# Designing a minibinder against 3-dehydroquinate dehydratase

This site on 3-dehydroquinate dehydratase from Lactobacillaceae poses a mixed chemical problem. An exposed strand offers backbone hydrogen bonds, while the neighboring helix and loops intersperse hydrophobic side chains with polar and charged ones. A binder has to cover the greasy surface without stranding the polar groups.

Target sequence: MKKLANDLRKVLGNAVLLITFRTKKEGGNQELSDTNYFKLYSYVVANELSDLIDVELFHDKTGISKLLQLAHAKGIFVIMSSHDFKKTPAKSEIITRLHLMAANGADIAKIAVMPQNVADVLNLLEATYIAHKMLEIPLITMSMGDIGKISRISGQIFGSAVTFGAVGQISALGQISLANLKQDIQDLEI

Starting 64-residue minibinder: MILKEVSFKSESGDDWEIILEEVDEDEYHVTVYLYGNQIMEAISNDEGRADVVFDHLKEFYKEF

All structures and binding changes here are computed, reflecting how a model judges each interface, and none is measured.

Initially, the binder's fourth strand pairs with target V16, L18 and T20, while its helix lies against target L17, L40 and Y43. Substitutions always refer to the binder, and each mutant is compared with the baseline, the best design so far.

## D46V and F64L

Together, D46V and F64L raise predicted affinity, and both are kept. Valine packs on target A15 as aspartate did, but without a charge, while the smaller terminal leucine only grazes target L32 and N36. Neither adds an obvious interaction, so the contacts leave the gain unexplained.

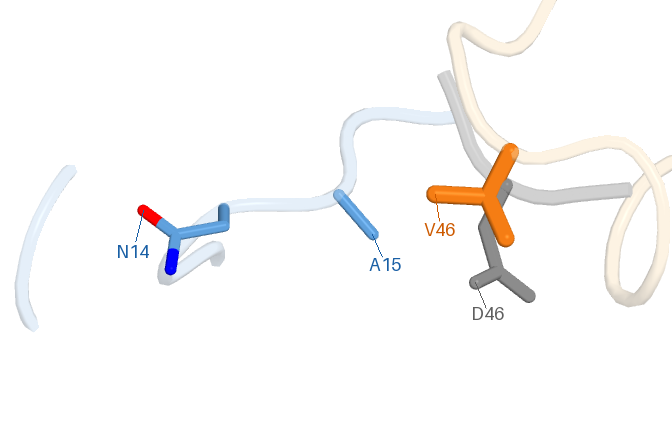
D46V beside target N14 and A15, with the old side chain gray, the new one orange and target residues blue. Dashes in these pictures mark polar contacts in a single prediction; the text follows the consensus of the predictions, so the two can differ.

## N37Y, R49K, V53A and L64Y

Should these four substitutions be made, recognition is expected to deteriorate sharply. The pose shifts, although lysine keeps the salt bridge to target D51, alanine still meets target L17, and both tyrosines keep their predecessors' partners. Thinner packing over L17 could contribute, but no single cause is isolated.

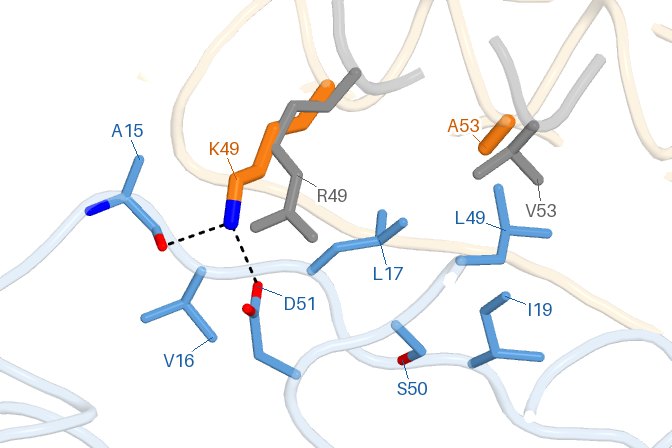
R49K and V53A with target A15, L17, I19 and D51.

## N45H and L64M

Relative to the baseline, this pair seems to strongly disfavor modelled complex formation. Binder N45 hydrogen-bonds to the backbone of target N14 and V16; histidine retains only a main-chain bond and packing with V16, and binder S44 loses its own bond there. Methionine's packing on target N36 may be poor compensation for that frayed network.

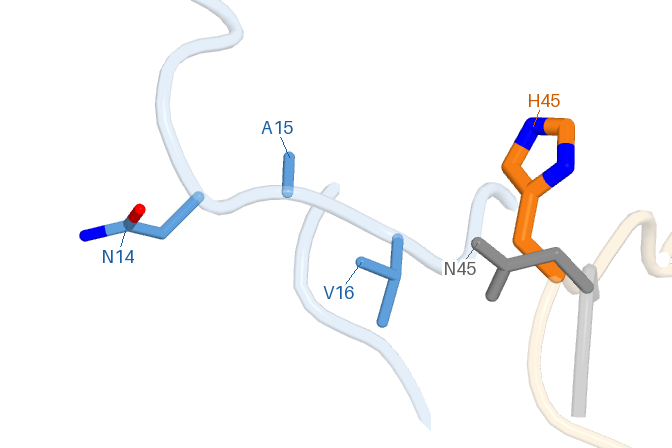
N45H with target N14, A15 and V16.

## F60G

F60G greatly lowers predicted affinity. The phenyl ring covers target K39, L40 and Y43, whereas glycine scarcely reaches Y43. The pose shifts, trading old contacts for new ones. The likely cost is lost hydrophobic burial, perhaps compounded by glycine's tendency to loosen helices.

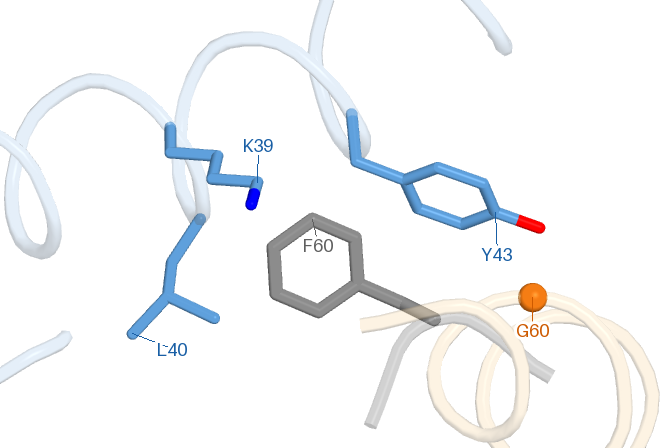
F60G with target K39, L40 and Y43.

## E41D, V53S, H56Y and F60A

With these substitutions, predicted recognition deteriorates severely, and the model cannot place the binder reliably. Three alter the helix face that meets target L17, L40 and Y43, including the H56 hydrogen bond to Y43. Losing the F60 ring again is a plausible contributor.

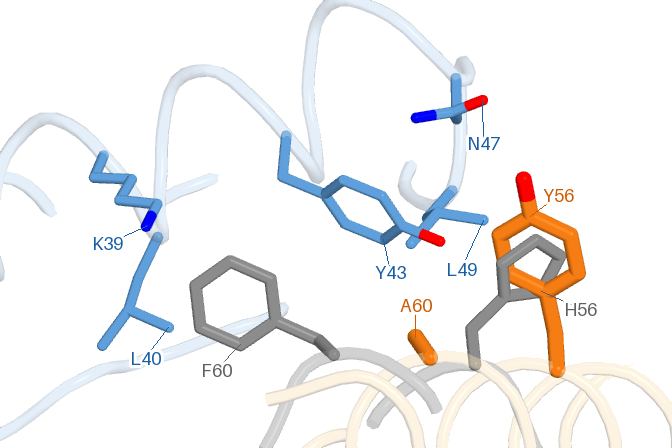
H56Y and F60A with target K39, L40, Y43, N47 and L49.

## E5V, W16Y, V46D and Y61F

This set seems to favor complex formation in the model and becomes the baseline. Binder Y61 only brushes target F21, L32 and L40, while phenylalanine packs on L40, possibly because shedding the hydroxyl suits this nonpolar patch. Positions 5 and 16 make little or no contact, and 46 reverts to aspartate. Some strand contacts disappear, and the credit cannot be divided.

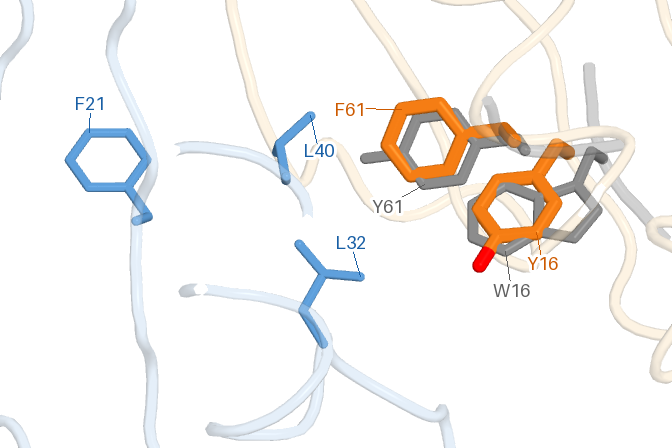
Y61F and W16Y with target F21, L32 and L40.

## A42G

A42G lowers predicted affinity. Alanine lightly touches target V16, L17 and L18, and glycine is similarly distant from the target strand. The pose shifts, and binder L64 leaves target N36. Added flexibility in the pairing strand may explain more than the lost methyl contact.

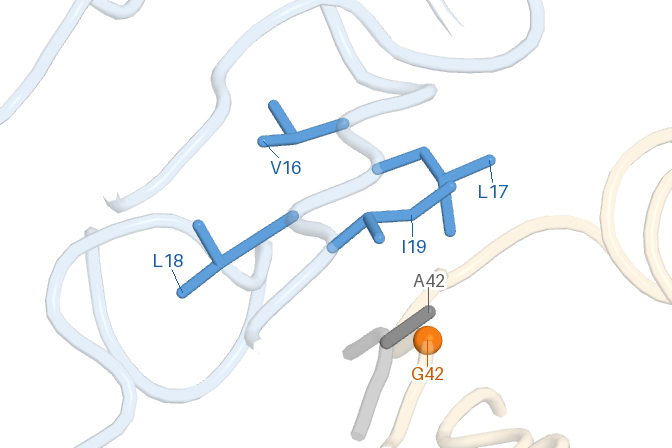
A42G with target V16, L17, L18 and I19.

## R49M

Should R49M be made, recognition is expected to deteriorate greatly. Arginine forms a salt bridge with target D51, hydrogen-bonds to the N14 backbone and packs on V16. Methionine merely packs on target A15, suggesting that a long aliphatic chain cannot replace the charged tip.

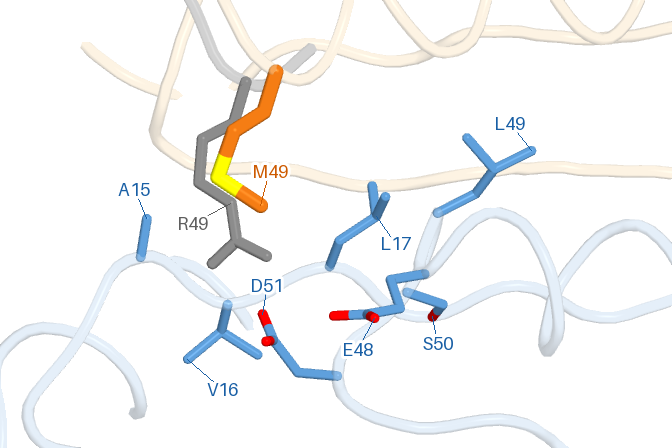
R49M with target A15, V16, L17 and D51.

## Y35M, I39L, S44K and R49M

These four seem to strongly disfavor modelled complex formation. In a shifted pose, L39 packs on target I19, F21 and L40, M35 meets target Q30, and K44 and M49 reach target V11. The salt bridge is again absent, so R49M may suffice to explain the decline.

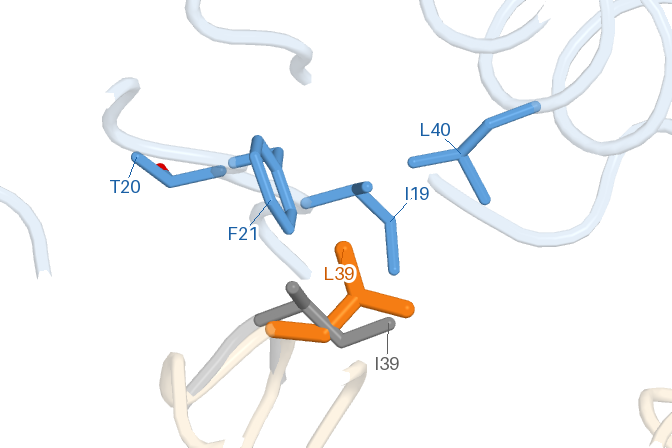
I39L with target I19, T20, F21 and L40, the old binder laid onto the new pose.

## L34M, E41A, I43T and L57F

This combination lowers predicted affinity. The backbone partners of binder positions 41 and 43 slide from target I19 and L17 to T20 and L18. M34 keeps the contact with target Q30 and F57 gains packing on I19, but binder H56 loses a backbone bond to target Y43. Extra hydrophobic contact apparently does not offset the other changes.

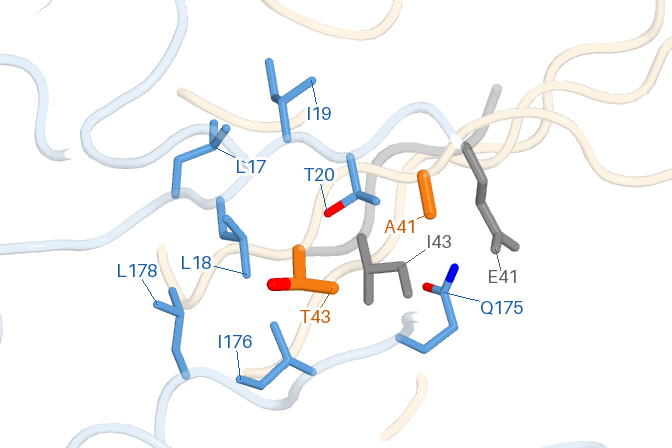
I43T and E41A with target L17, L18, I19 and T20.

## R49E

With R49E, predicted recognition deteriorates sharply. The binder adopts a different pose, with glutamate hydrogen-bonding to the backbone of target G13, N14 and A15. Charge reversal removes the bridge to target D51 and probably adds repulsion.

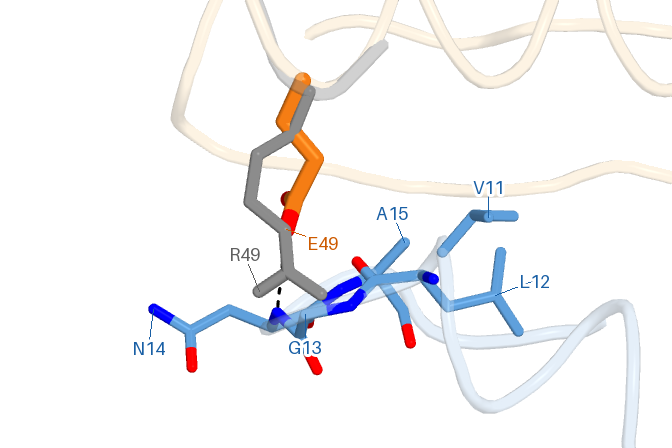
R49E with target V11 through A15, the old binder laid onto the new pose.

## M40I and E41D

The pair seems to disfavor complex formation in the model. Methionine contacts target L18, T20 and L40, whereas branched isoleucine contacts F21 and L40. The backbone bond from position 41 moves to target T20, and binder H56 loses its backbone bond to target Y43. Isoleucine's rigid bulk or aspartate's poor strand propensity could be responsible.

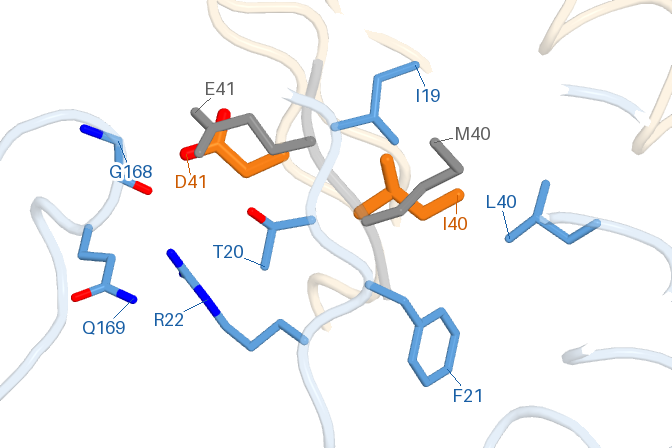
M40I and E41D with target I19, T20, F21 and L40.

## Y35H and D46F

Y35H with D46F lowers predicted affinity. Histidine, like tyrosine, only skims target Q30, while phenylalanine packs on target A15 where aspartate grazed N14. Contacts are also gained elsewhere, so they do not account for the decline.

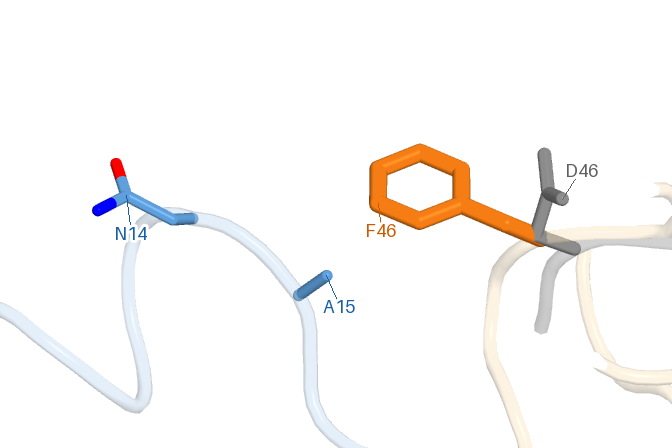
D46F with target N14 and A15.

## H56I and L64S

Should both be made, predicted recognition deteriorates severely, with no dependable pose. Binder H56 hydrogen-bonds to target Y43 and packs on Y43, N47 and L49, a dual role that isoleucine's side chain cannot fill. That is the likelier cause, although serine also replaces the leucine resting on target N36.

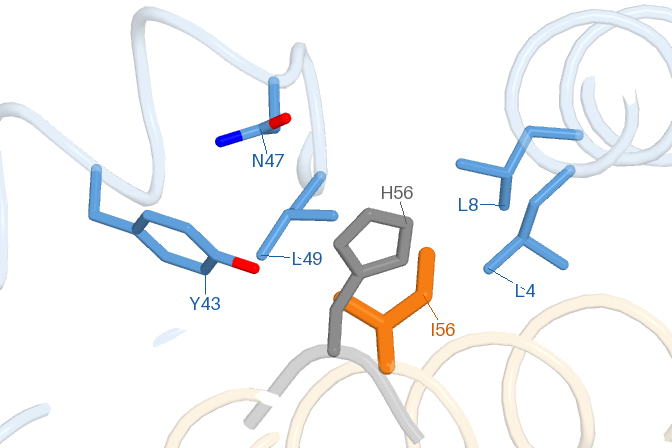
H56I with target Y43, N47 and L49.

## M40G

M40G seems to favor modelled complex formation and is carried forward. Methionine's packing on target L18, T20 and L40 gives way to faint contact with T20 and F21. Meanwhile, binder V32 gains packing on target F21, I39 regains a backbone bond with target R22, and S44 packs on target L17. Removing the side chain plausibly lets the strands seat more closely.

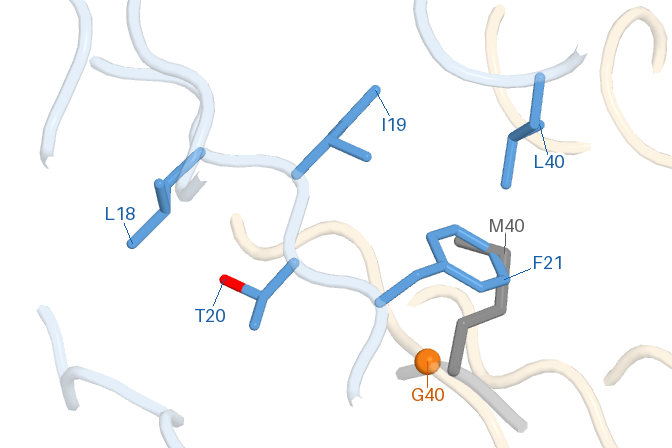
M40G with target L18, T20, F21 and L40.

## I39W, A42Y, I43G and L64G

These substitutions greatly lower predicted affinity, leaving the binder's placement uncertain. Binder I39 fits against target F21, Q30 and L32, A42 rests on target I19, and I43 pairs with target L18. Large rings may crowd this seam while glycine loosens the strand; the contact from L64 to target N36 is also at stake.

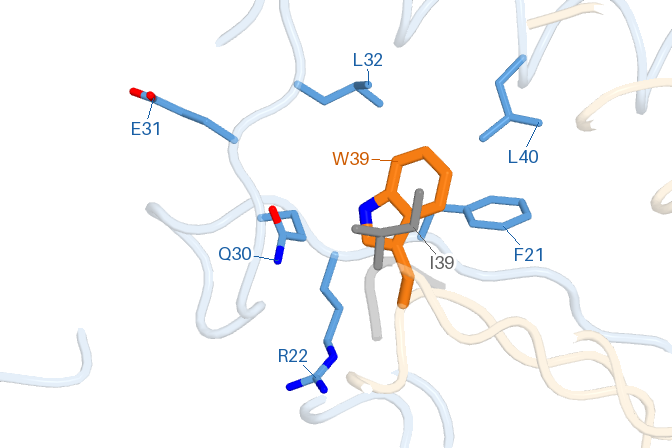
I39W with target F21, R22, Q30 and L32.

## Y28W and E47R

With Y28W and E47R, recognition is expected to continue essentially unaltered, and the baseline stands. Neither position steadily contacts the target before or after, which probably explains why even a charge reversal is tolerated.

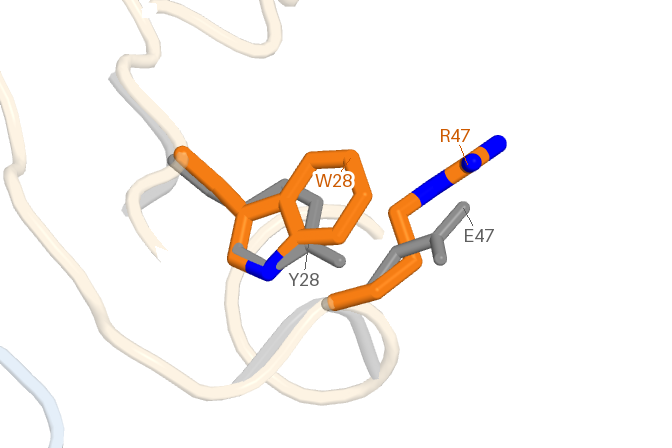
Y28W and E47R, with no target residue near enough to draw.

## L34Y, I43N, N45L and F61Q

This set seems to disfavor complex formation in the model. Y34 and N43 preserve their contacts, and L45 reaches target L178, A179 and K182. However, glutamine gives up the ring's packing on target F21 and L40, and binder V32 and I39 also leave F21. Uncovering that patch may outweigh the new contacts.

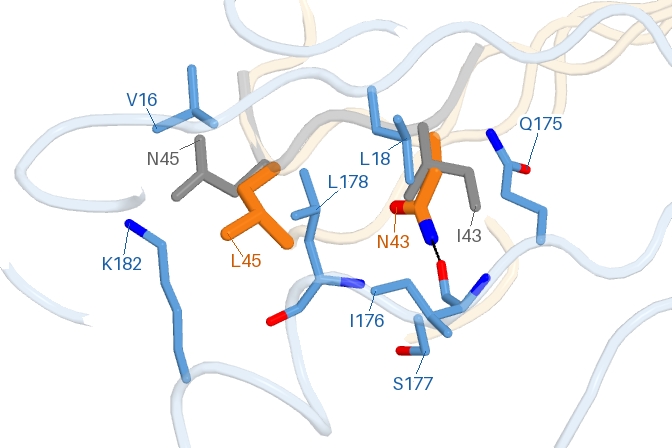
I43N and N45L with target V16, L18, L178 and K182.

## What the target asks of a binder

The best design carries E5V, W16Y, M40G, Y61F and F64L. Its interface is confidently modelled, and its predicted binding is far better than the start's.

Final sequence: MILKVVSFKSESGDDYEIILEEVDEDEYHVTVYLYGNQIGEAISNDEGRADVVFDHLKEFFKEL

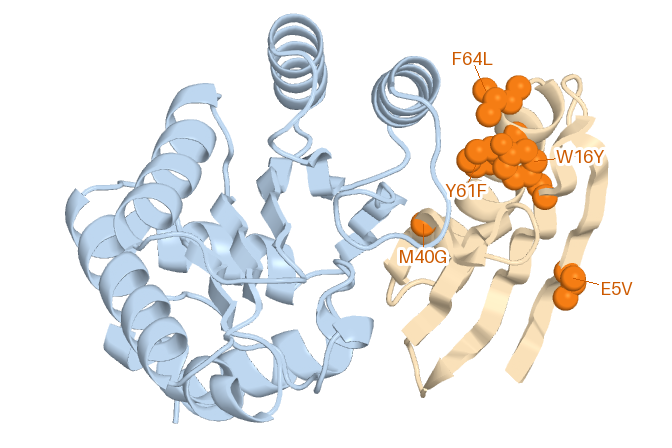
The whole final complex, target pale blue and binder pale orange, with side chains that differ from the start as orange spheres.

The predictions favor a binder strand whose positions 39, 41 and 43 pair with the backbone of target R22, T20 and L18. Glycine is preferred to methionine at 40, but alanine to glycine at 42.

On the binder helix, they favor arginine at 49 for target D51 and phenylalanine at 60 for target K39, L40 and Y43, both supported by single substitutions. Evidence from combined substitutions also points to histidine at 56 for target Y43, phenylalanine at 61 for target F21 and L40, and asparagine at 45 for the target V16 backbone.

They argue against neutralizing or reversing the charge at 49, removing the ring at 60 and, less certainly, crowding the pairing strand with large aromatics. Additional contacts alone are a poor guide to predicted improvement here.